Binder variants against a Ramlibacter STAS/SEC14 domain-containing protein

The target is a STAS/SEC14 domain-containing protein from Ramlibacter.

Target sequence: MQFTVGVHHGPDFLLVVCTGPADIADQYAVVDLIARLAEMRGYRRALLDLTGAEPDLAFSDHLQVGGYIAEKLAGLDRVASVVQGKFRSGTSEKAAQKQGLRLRTFTELDEAQEWLAQP

Starting binder: MTIARKVKGSYGPNRELLNLGDAVDFILLFIEDMDLDSKDYEIIKDKDEFITFLTLENGEVFTHYFEREEVDN

Folding the sequences together gives this model.
């Protein structure tokens, strides 16, 4: 089964779309990609569309991923993720927020886009 | 118009292209080194194999296939 990462450059935020199964190393690589693009192109906001992704992580892995997001994406103003409702977990979000990152998880793409567009 | 290219895995001494991060490094360096007017790109992982698609503003698509090579000393 394939894992796919699509990158789309918007005028206001970076869009990254993931589909398929992702292990923890894949997720670290996606976070690194976002951080590098933000640095290279000056993005301060990012939208991560995970509606097609199949996360298969233990609870401790969710904590590690959340911490990594907070560390690598510290320079961004806002990071939104969109997940299927059945995959929504507060663990990674809370870990990143505890370190001051404005990360929010949504189950609706338009709500995420609305939040990213706020001043 | 589509341009397909095969990339042999020699991305520096002692490096193996074994994970998604290596494909990410490649596509970002390729865009920077070639000074391309790229718009969108996609990275596909299938087991130990990786493919990248880079779409230019003029509609051309660069496709890179990654194969691991035996590294000679």
């Amino acid at each position: 089964m394939q894992f796919t990462v699509g990158v789309h450059h918007g005028p206001d935020f970076l869009l990254v779309v993931c589909t398929g199964p992702a292990d923890i190393a894949d997720q670290y690589a996606v976070v690194d990609l976002i951080a590098r693009l933000a640095e290279m192109r000056g993005y301060r906001r990012a939208l991560l569309d995970l509606t097609g992704a199949e996360p298969d992580l233990a609870f401790s892995d969710h904590l590690q991923v959340g911490g990594y997001i907070a560390e690598k994406l510290a320079g961004l103003d806002r990071v939104a993720s969109v997940v299927q409702g059945k995959f929504r977990s507060g663990t990674s979000e809370k870990a990143a927020q505890k370190q001051g990152l404005r990360l929010r998880t949504f189950t609706e793409l338009d709500e995420a886009q609305e939040w990213l567009a706020q001043p | 118009m589509t341009i397909a290219r095969k990339v042999k895995g020699s991305y520096g001494p002692n490096r193996e292209l074994l994970n998604l991060g290596d494909a990410v490094d490649f596509i970002l360096l390729f865009i920077e080194d070639m000074d391309l007017d790229s718009k969108d790109y996609e990275i596909i992982k299938d087991k130990d194999e990786f493919i990248t698609f880079l779409t230019l503003e003029n509609g051309e698509v660069f496709t890179h296939y990654f194969e691991r090579e035996e590294v000679d000393n």

Every structure and binding outcome described here is a computational prediction, not a measurement.

Is isoleucine in place of the binder's Tyr41 a gain, a loss or neutral for binding? A predicted gain, and this variant becomes the current lead. Position 41 lies on the binder's third strand, which pairs with a target strand, and keeps its backbone hydrogen bond to target Val7. Tyrosine rests against that valine, whereas isoleucine reaches target Leu37. The binder's first helix also adds contacts with target Ala29, Met40 and Arg36, so the smaller side chain may let it settle closer.

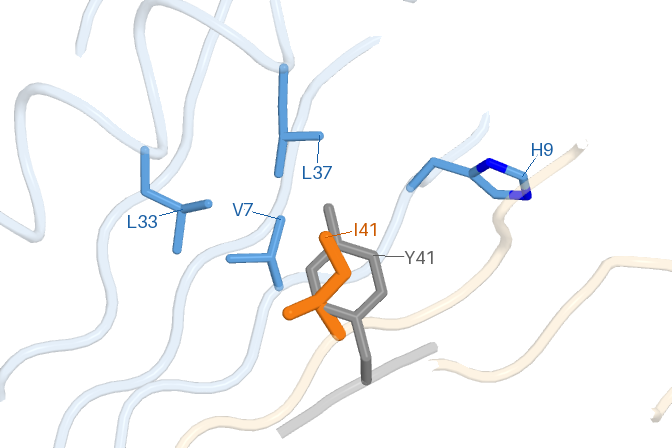
Isoleucine (orange) in place of Tyr41 (gray), with target Val7, His9, Leu33 and Leu37 in blue. Only one of the repeated predictions is pictured each time, with dashes for its possible hydrogen bonds; some don't hold up in repeat predictions, and the text doesn't count them.

Does the variant with asparagine in place of Ile43 outperform the current lead? No, it is predicted to do far worse. On the third strand, Ile43 meets target Val5 through both backbone and side chain, while the variant has no reliable modelled pose. A polar amide probably suits this hydrophobic spot poorly.

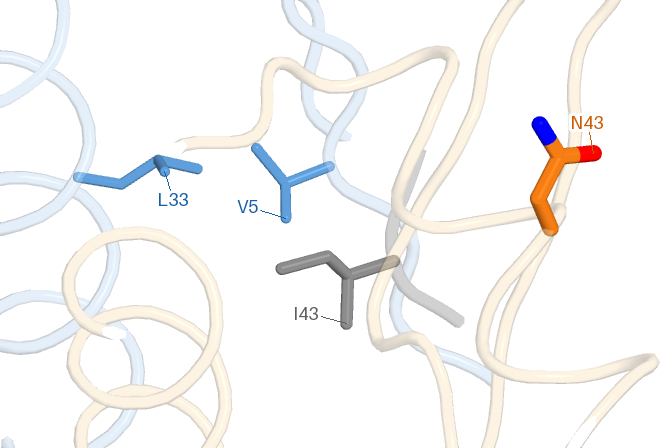
Asparagine in place of Ile43, overlaid on the earlier design's pose, with target Val5 and Leu33.

True or false: tyrosine in place of Val24 and histidine in place of Lys45 make a weaker binder? True, predicted binding is far weaker. In the lead, helix residue Val24 nestles against target Ala29 and Leu33, and strand residue Lys45 forms a salt bridge with target Asp26. The variant cannot be placed with confidence, so crowding and a lost charge pair are only possible causes.

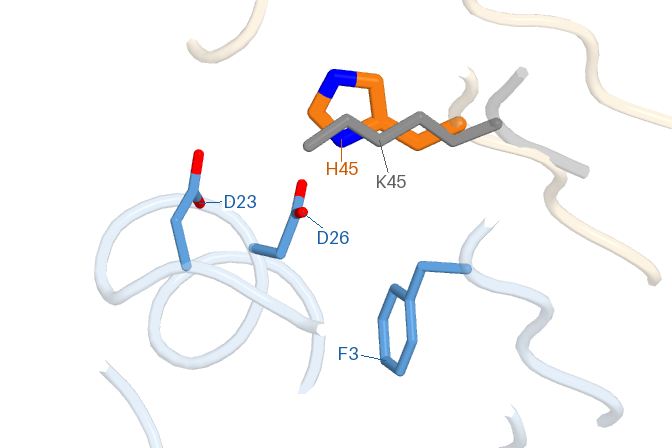
Histidine in place of Lys45, with target Phe3, Asp23 and Asp26.

Do alanine in place of Leu28 and aspartate in place of Leu29 bring a gain, a loss or no change? A computed gain, and both swaps join the lead. On the binder's helix, Ala28 gives up target Leu33 and Leu37 but still touches Arg36. Position 29, previously without a steady partner, now forms a salt bridge with that arginine. The charge pair may outweigh the lost packing, though neither swap is tested alone.

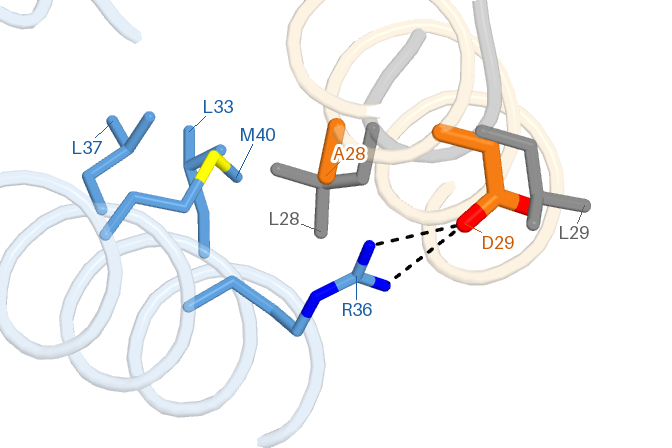
Alanine in place of Leu28 and aspartate in place of Leu29, with target Leu33, Arg36, Leu37 and Met40.

Does glutamate in place of Ile31, with glycine in place of Asp46, beat the current lead? No, its modelled binding is much poorer. Helix position 31 trades light contact with target Leu37 and Met40 for a salt bridge to Arg36, but binder Asp29 and Glu32 lose theirs. On the strand, Gly46 keeps little of the contact with target Gln2. The acids may be competing for one arginine.

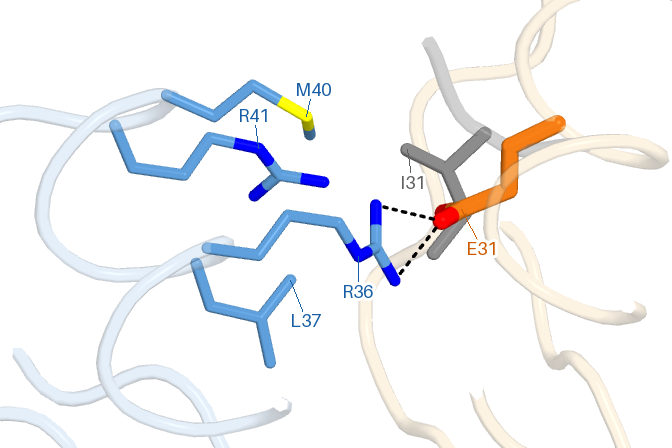
Glutamate in place of Ile31, with target Arg36, Leu37, Met40 and Arg41.

True or false: phenylalanine in place of Ile43 and histidine in place of Lys45 weaken binding? True, and the predicted drop is large. Both strand positions keep their backbone hydrogen bonds, and Phe43 adds packing against target Val5 and Leu33. His45, however, loses the salt bridge to target Asp26. Histidine is shorter than lysine and mostly uncharged, which may matter, as may the bulk of the phenyl ring.

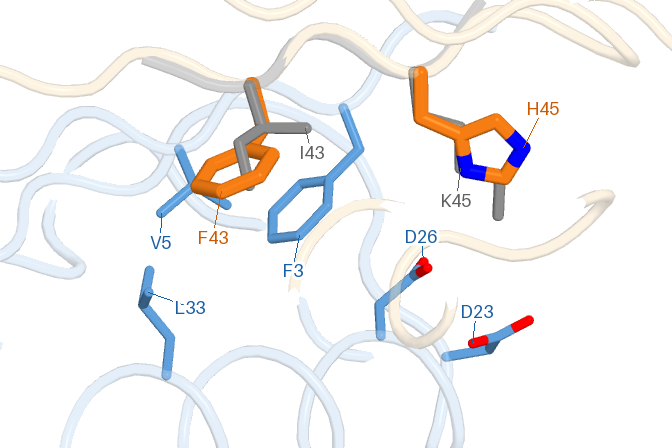
Phenylalanine in place of Ile43 and histidine in place of Lys45, with target Phe3, Val5, Asp26 and Leu33.

Does arginine in place of Glu32, with alanine in place of Ile43, outperform the current lead? No, it is expected to fall far behind. The helix's Glu32 pairs with target Arg36 and leans on Met40, whereas Arg32 brings like charges together. Ala43 keeps its backbone bond to target Val5 but offers less hydrophobic surface. Both could hurt, despite new salt bridges from binder Asp25 and Lys45.

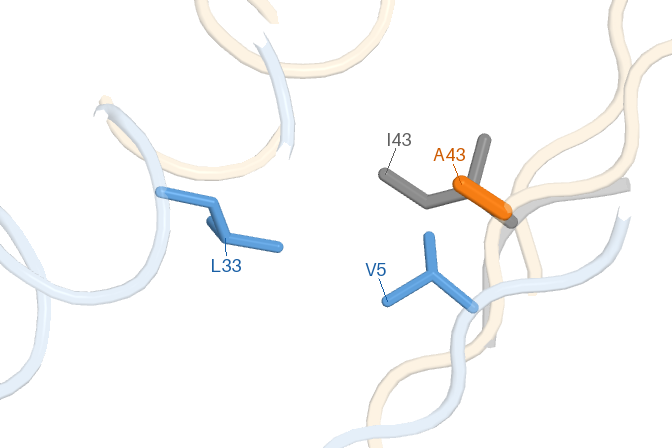
Alanine in place of Ile43, with target Val5 and Leu33.

Is aspartate in place of Ser38, with methionine in place of Lys45, a gain, a loss or neutral? A predicted loss. Loop residue Ser38 hydrogen-bonds to target His9 and Arg41, which Asp38 only grazes. Met45 lies against target Phe3 and Asp26 but cannot form a salt bridge, and binder Leu20 loses contact with both. Methionine's packing apparently does not make up for what is lost.

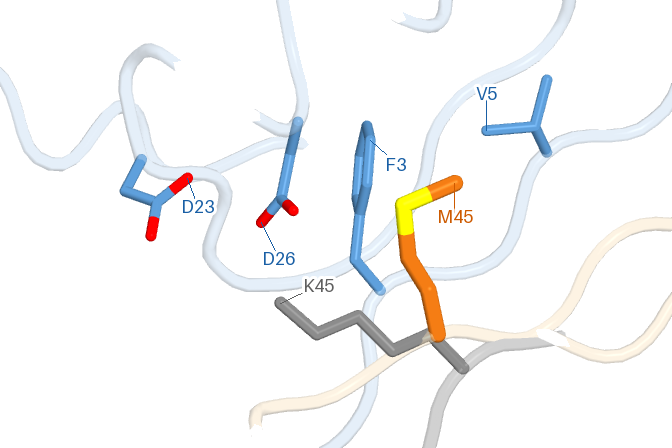
Methionine in place of Lys45, with target Phe3, Val5, Asp23 and Asp26.

True or false: glycine in place of Ser38 and tyrosine in place of Lys45 give a weaker binder? True, computed binding weakens. Gly38 loses the loop's hydrogen bonds to target His9 and Arg41. Tyr45 retains the backbone bond to target Phe3 but lets go of Asp26. Giving up polar links at both ends of the strand is a plausible cause.

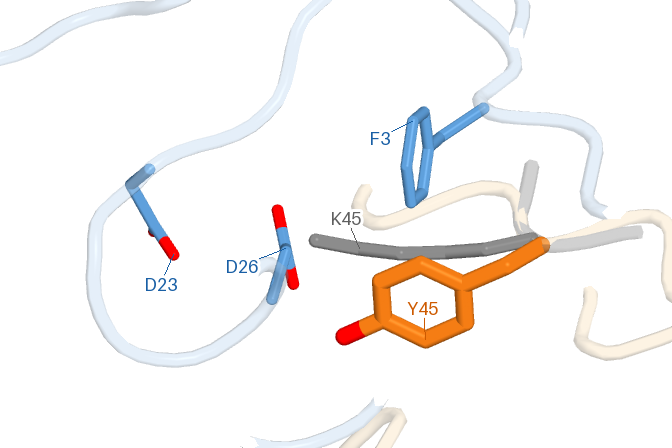
Tyrosine in place of Lys45, with target Phe3, Asp23 and Asp26.

Do leucine in place of Val24 and valine in place of Ile31 count as a gain, a loss or neutral? A large predicted loss. On the helix, Leu24 keeps target Ala29 and Leu33 but loses Asp32, while Val31 still brushes target Met40 but no longer Leu37. These small contact changes do not explain so steep a drop.

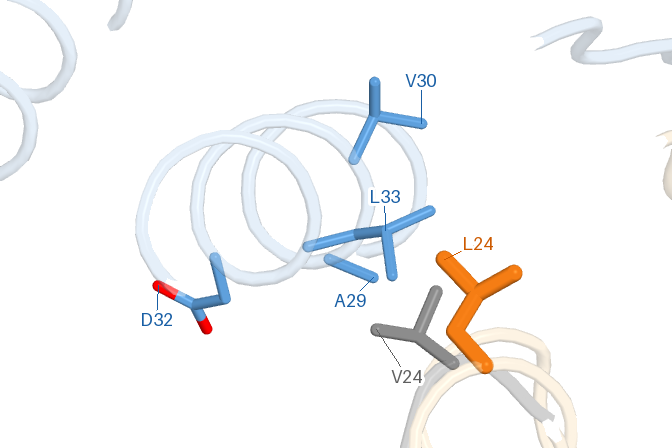
Leucine in place of Val24, with target Ala29, Val30, Asp32 and Leu33.

Does isoleucine in place of Gly21, with asparagine in place of Ile43, bind better than the current lead? No, it is predicted to bind far worse. Helix residue Gly21 sits just beside target Ala29, and Ile43 pairs with target Val5. No dependable pose emerges for the variant. Asparagine alone has that effect in an earlier lead, so it may be sufficient here.

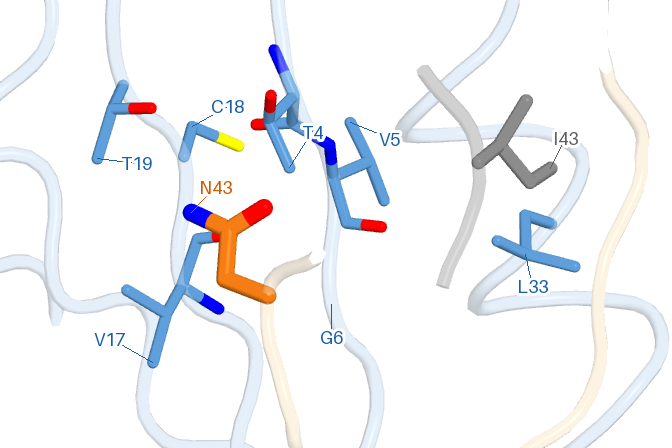
Asparagine in place of Ile43, overlaid on the earlier design's pose, with target residues including Thr4, Val5, Gly6 and Leu33.

True or false: phenylalanine in place of Val24 and valine in place of Ile41 weaken the binder? True, modelled binding declines. Phe24 adds target Val5 and Val30 while losing Asp32, and binder Leu20 parts from target Ala29. Val41 keeps its backbone bond but no longer reaches target Leu37. The ring may shift the helix, and valine may be too short.

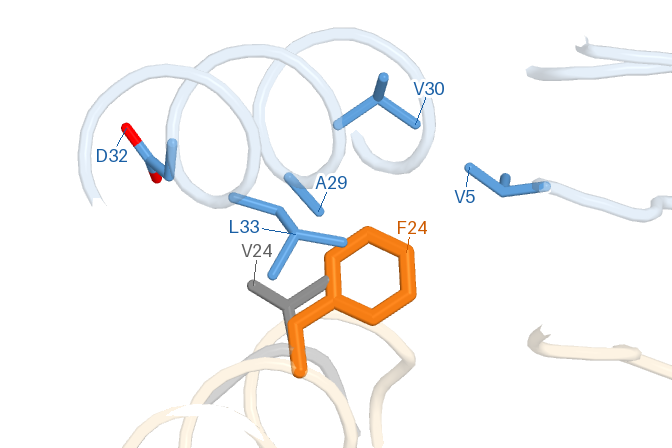
Phenylalanine in place of Val24, with target Val5, Ala29, Val30, Asp32 and Leu33.

Is glycine in place of Ser38, with threonine in place of Glu42, a gain, a loss or neutral? A computed loss. Gly38 keeps a backbone bond to target Arg41 but has no hydroxyl to offer His9. On the strand, Glu42 rests on target Thr4, which Thr42 only skims. Either thinned contact could contribute.

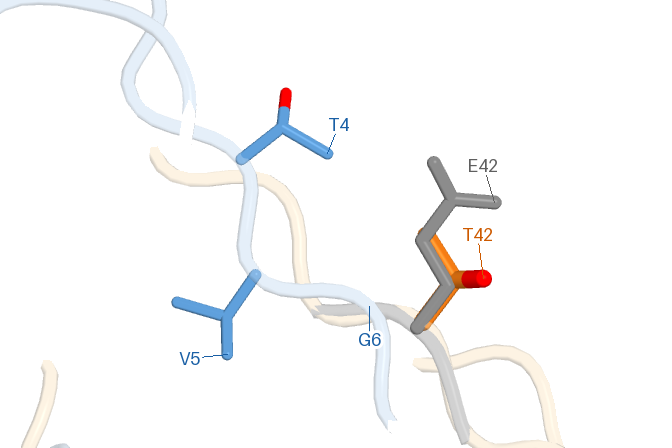
Threonine in place of Glu42, with target Thr4, Val5 and Gly6.

Does isoleucine in place of Tyr65 outperform the current lead? No, they are predicted to perform alike, and the swap is not kept. Position 65, on the binder's fifth strand, makes no lasting target contact with either side chain, which probably explains the indifference.

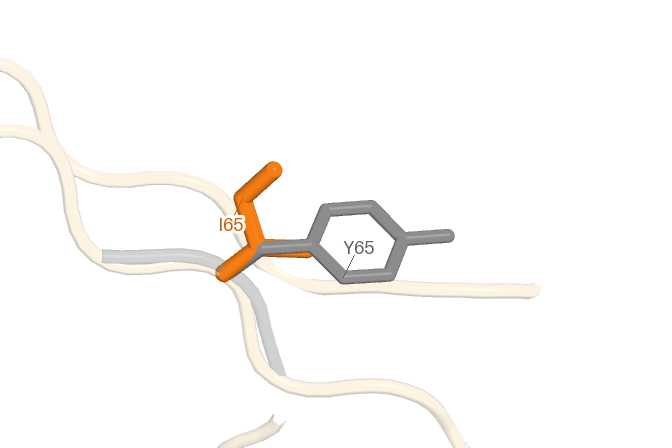
Isoleucine in place of Tyr65, with no target residue near enough to draw.

True or false: valine in place of Gly21 makes a weaker binder? True, it is expected to be weaker. Glycine at this helix position only grazes target Ala29, and valine adds just a faint touch on target Asp32. The contacts give no clear cause, but a branched side chain may fit awkwardly where the helices approach.

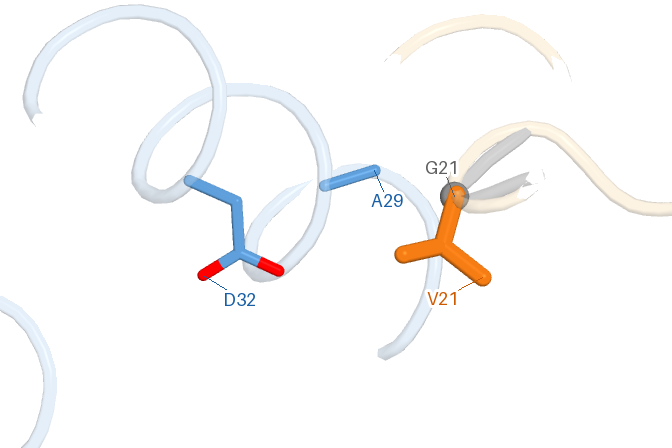
Valine in place of Gly21, with target Ala29 and Asp32.

Is tyrosine in place of both Asp29 and Lys45 a gain, a loss or neutral? A large modelled loss. Tyr29 finds no steady partner, and Tyr45 lies against target Phe3. Their predecessors' salt bridges to target Arg36 and Asp26 disappear, which likely costs more than a new bridge from binder Asp25 to that arginine returns.

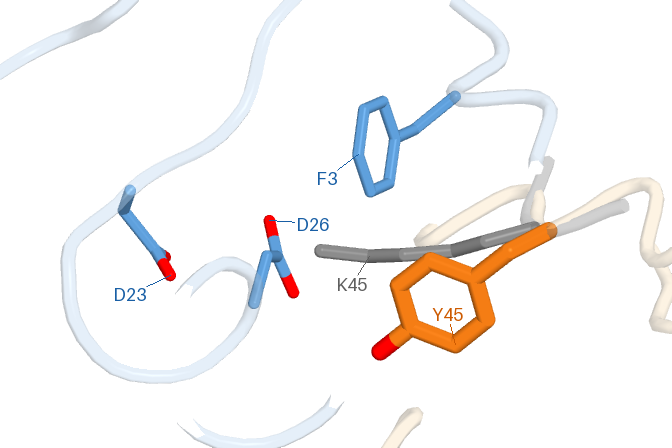
Tyrosine in place of Lys45, with target Phe3, Asp23 and Asp26.

Does isoleucine in place of Ala28, with glutamate in place of Asp37, surpass the current lead? No, it underperforms in the prediction. Ile28 reaches beyond target Arg36 to Leu33, Leu37 and Met40, but loop position 37 loses its salt bridge to target Arg41. The acid's length may matter, or the extra bulk may hold the helix away.

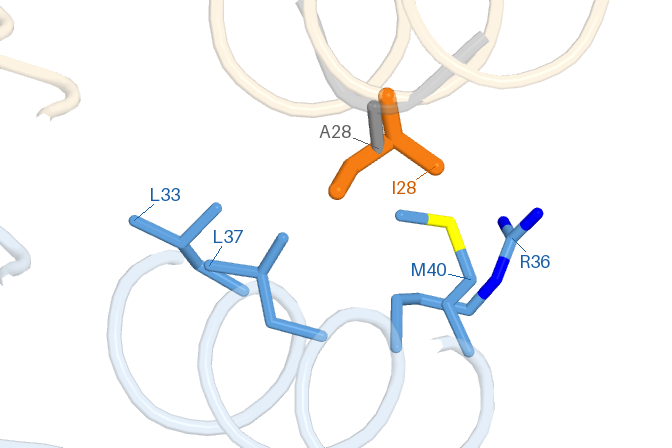
Isoleucine in place of Ala28, with target Leu33, Arg36, Leu37 and Met40.

True or false: glutamate in place of Ala28 and methionine in place of Ile44 weaken binding? True, predicted binding falls. Glu28 adds a salt bridge to target Arg36 and contact with Leu33, and strand residue Met44 touches target Thr4 as well as Gln2. Meanwhile binder Val24, Glu32 and Asp46 lose packing, so the new contacts may come at the expense of existing ones.

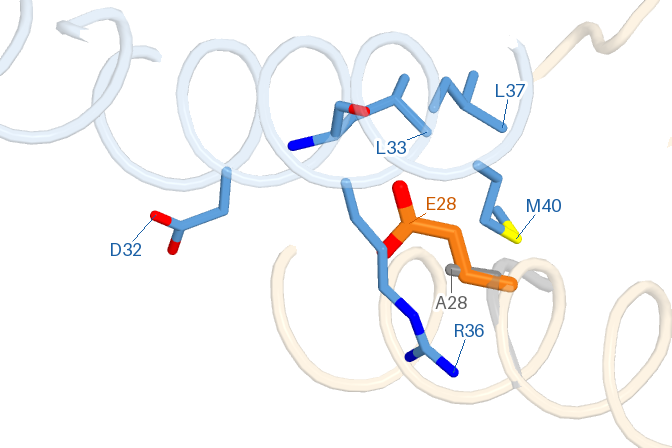
Glutamate in place of Ala28, with target Asp32, Leu33, Arg36, Leu37 and Met40.

Is tyrosine in place of Ala4, with glutamate in place of Ile41, a gain, a loss or neutral? A predicted gain, and both swaps are kept. Position 4, on the binder's first strand, has no steady target contact before or after. Glu41 preserves the backbone bond to target Val7 and the packing against Leu37, and now rests on and hydrogen-bonds to His9. The neighbouring binder loop also rearranges its bonds. Glutamate's nonpolar stem and polar tip seem suited to this mixed site, although a contribution from Tyr4 cannot be excluded.

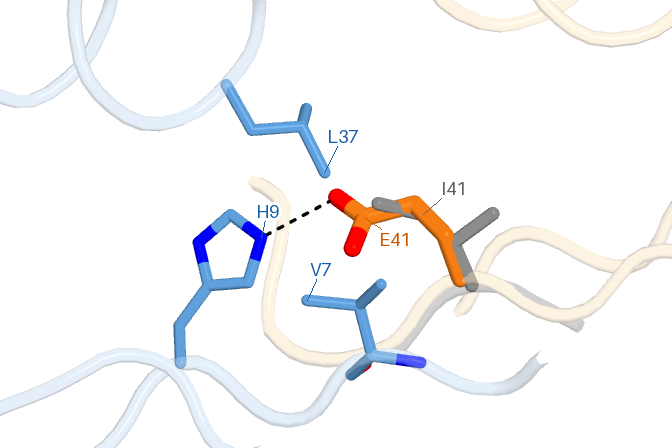
Glutamate in place of Ile41, with target Val7, His9 and Leu37.

This last variant is the best overall and is predicted to bind far better than the start, from which it differs by Tyr4, Ala28, Asp29 and Glu41.

Final binder: MTIYRKVKGSYGPNRELLNLGDAVDFIADFIEDMDLDSKDEEIIKDKDEFITFLTLENGEVFTHYFEREEVDN

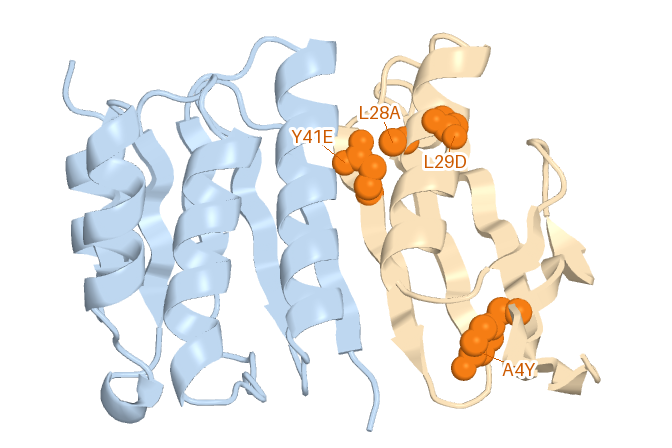
The final complex, with the target pale blue, the binder pale orange and side chains that differ from the start as orange spheres.

What does this target want from a binder? The predictions favor a strand whose positions 39, 41, 43 and 45 pair with the backbone of target His9, Val7, Val5 and Phe3. They favor a side chain at 41 that reaches target Leu37, ideally with a polar tip for His9, along with isoleucine at 43 and lysine at 45 facing target Asp26. On the binder's helix, they favor hydrophobic Leu20, Val24 and Ile31, small residues at 21 and 28, and acids at 29 and 32 facing target Arg36. In the loop, they favor keeping Asp37 and Ser38.

The clearest things to avoid are asparagine at 43 and valine at 21, each tested alone. Paired swaps also argue, less directly, against replacing Lys45, enlarging position 24 or putting a positive charge at 32. More contact is not enough, since variants with extra bulk at 28 or another acid aimed at target Arg36 are still predicted to bind worse.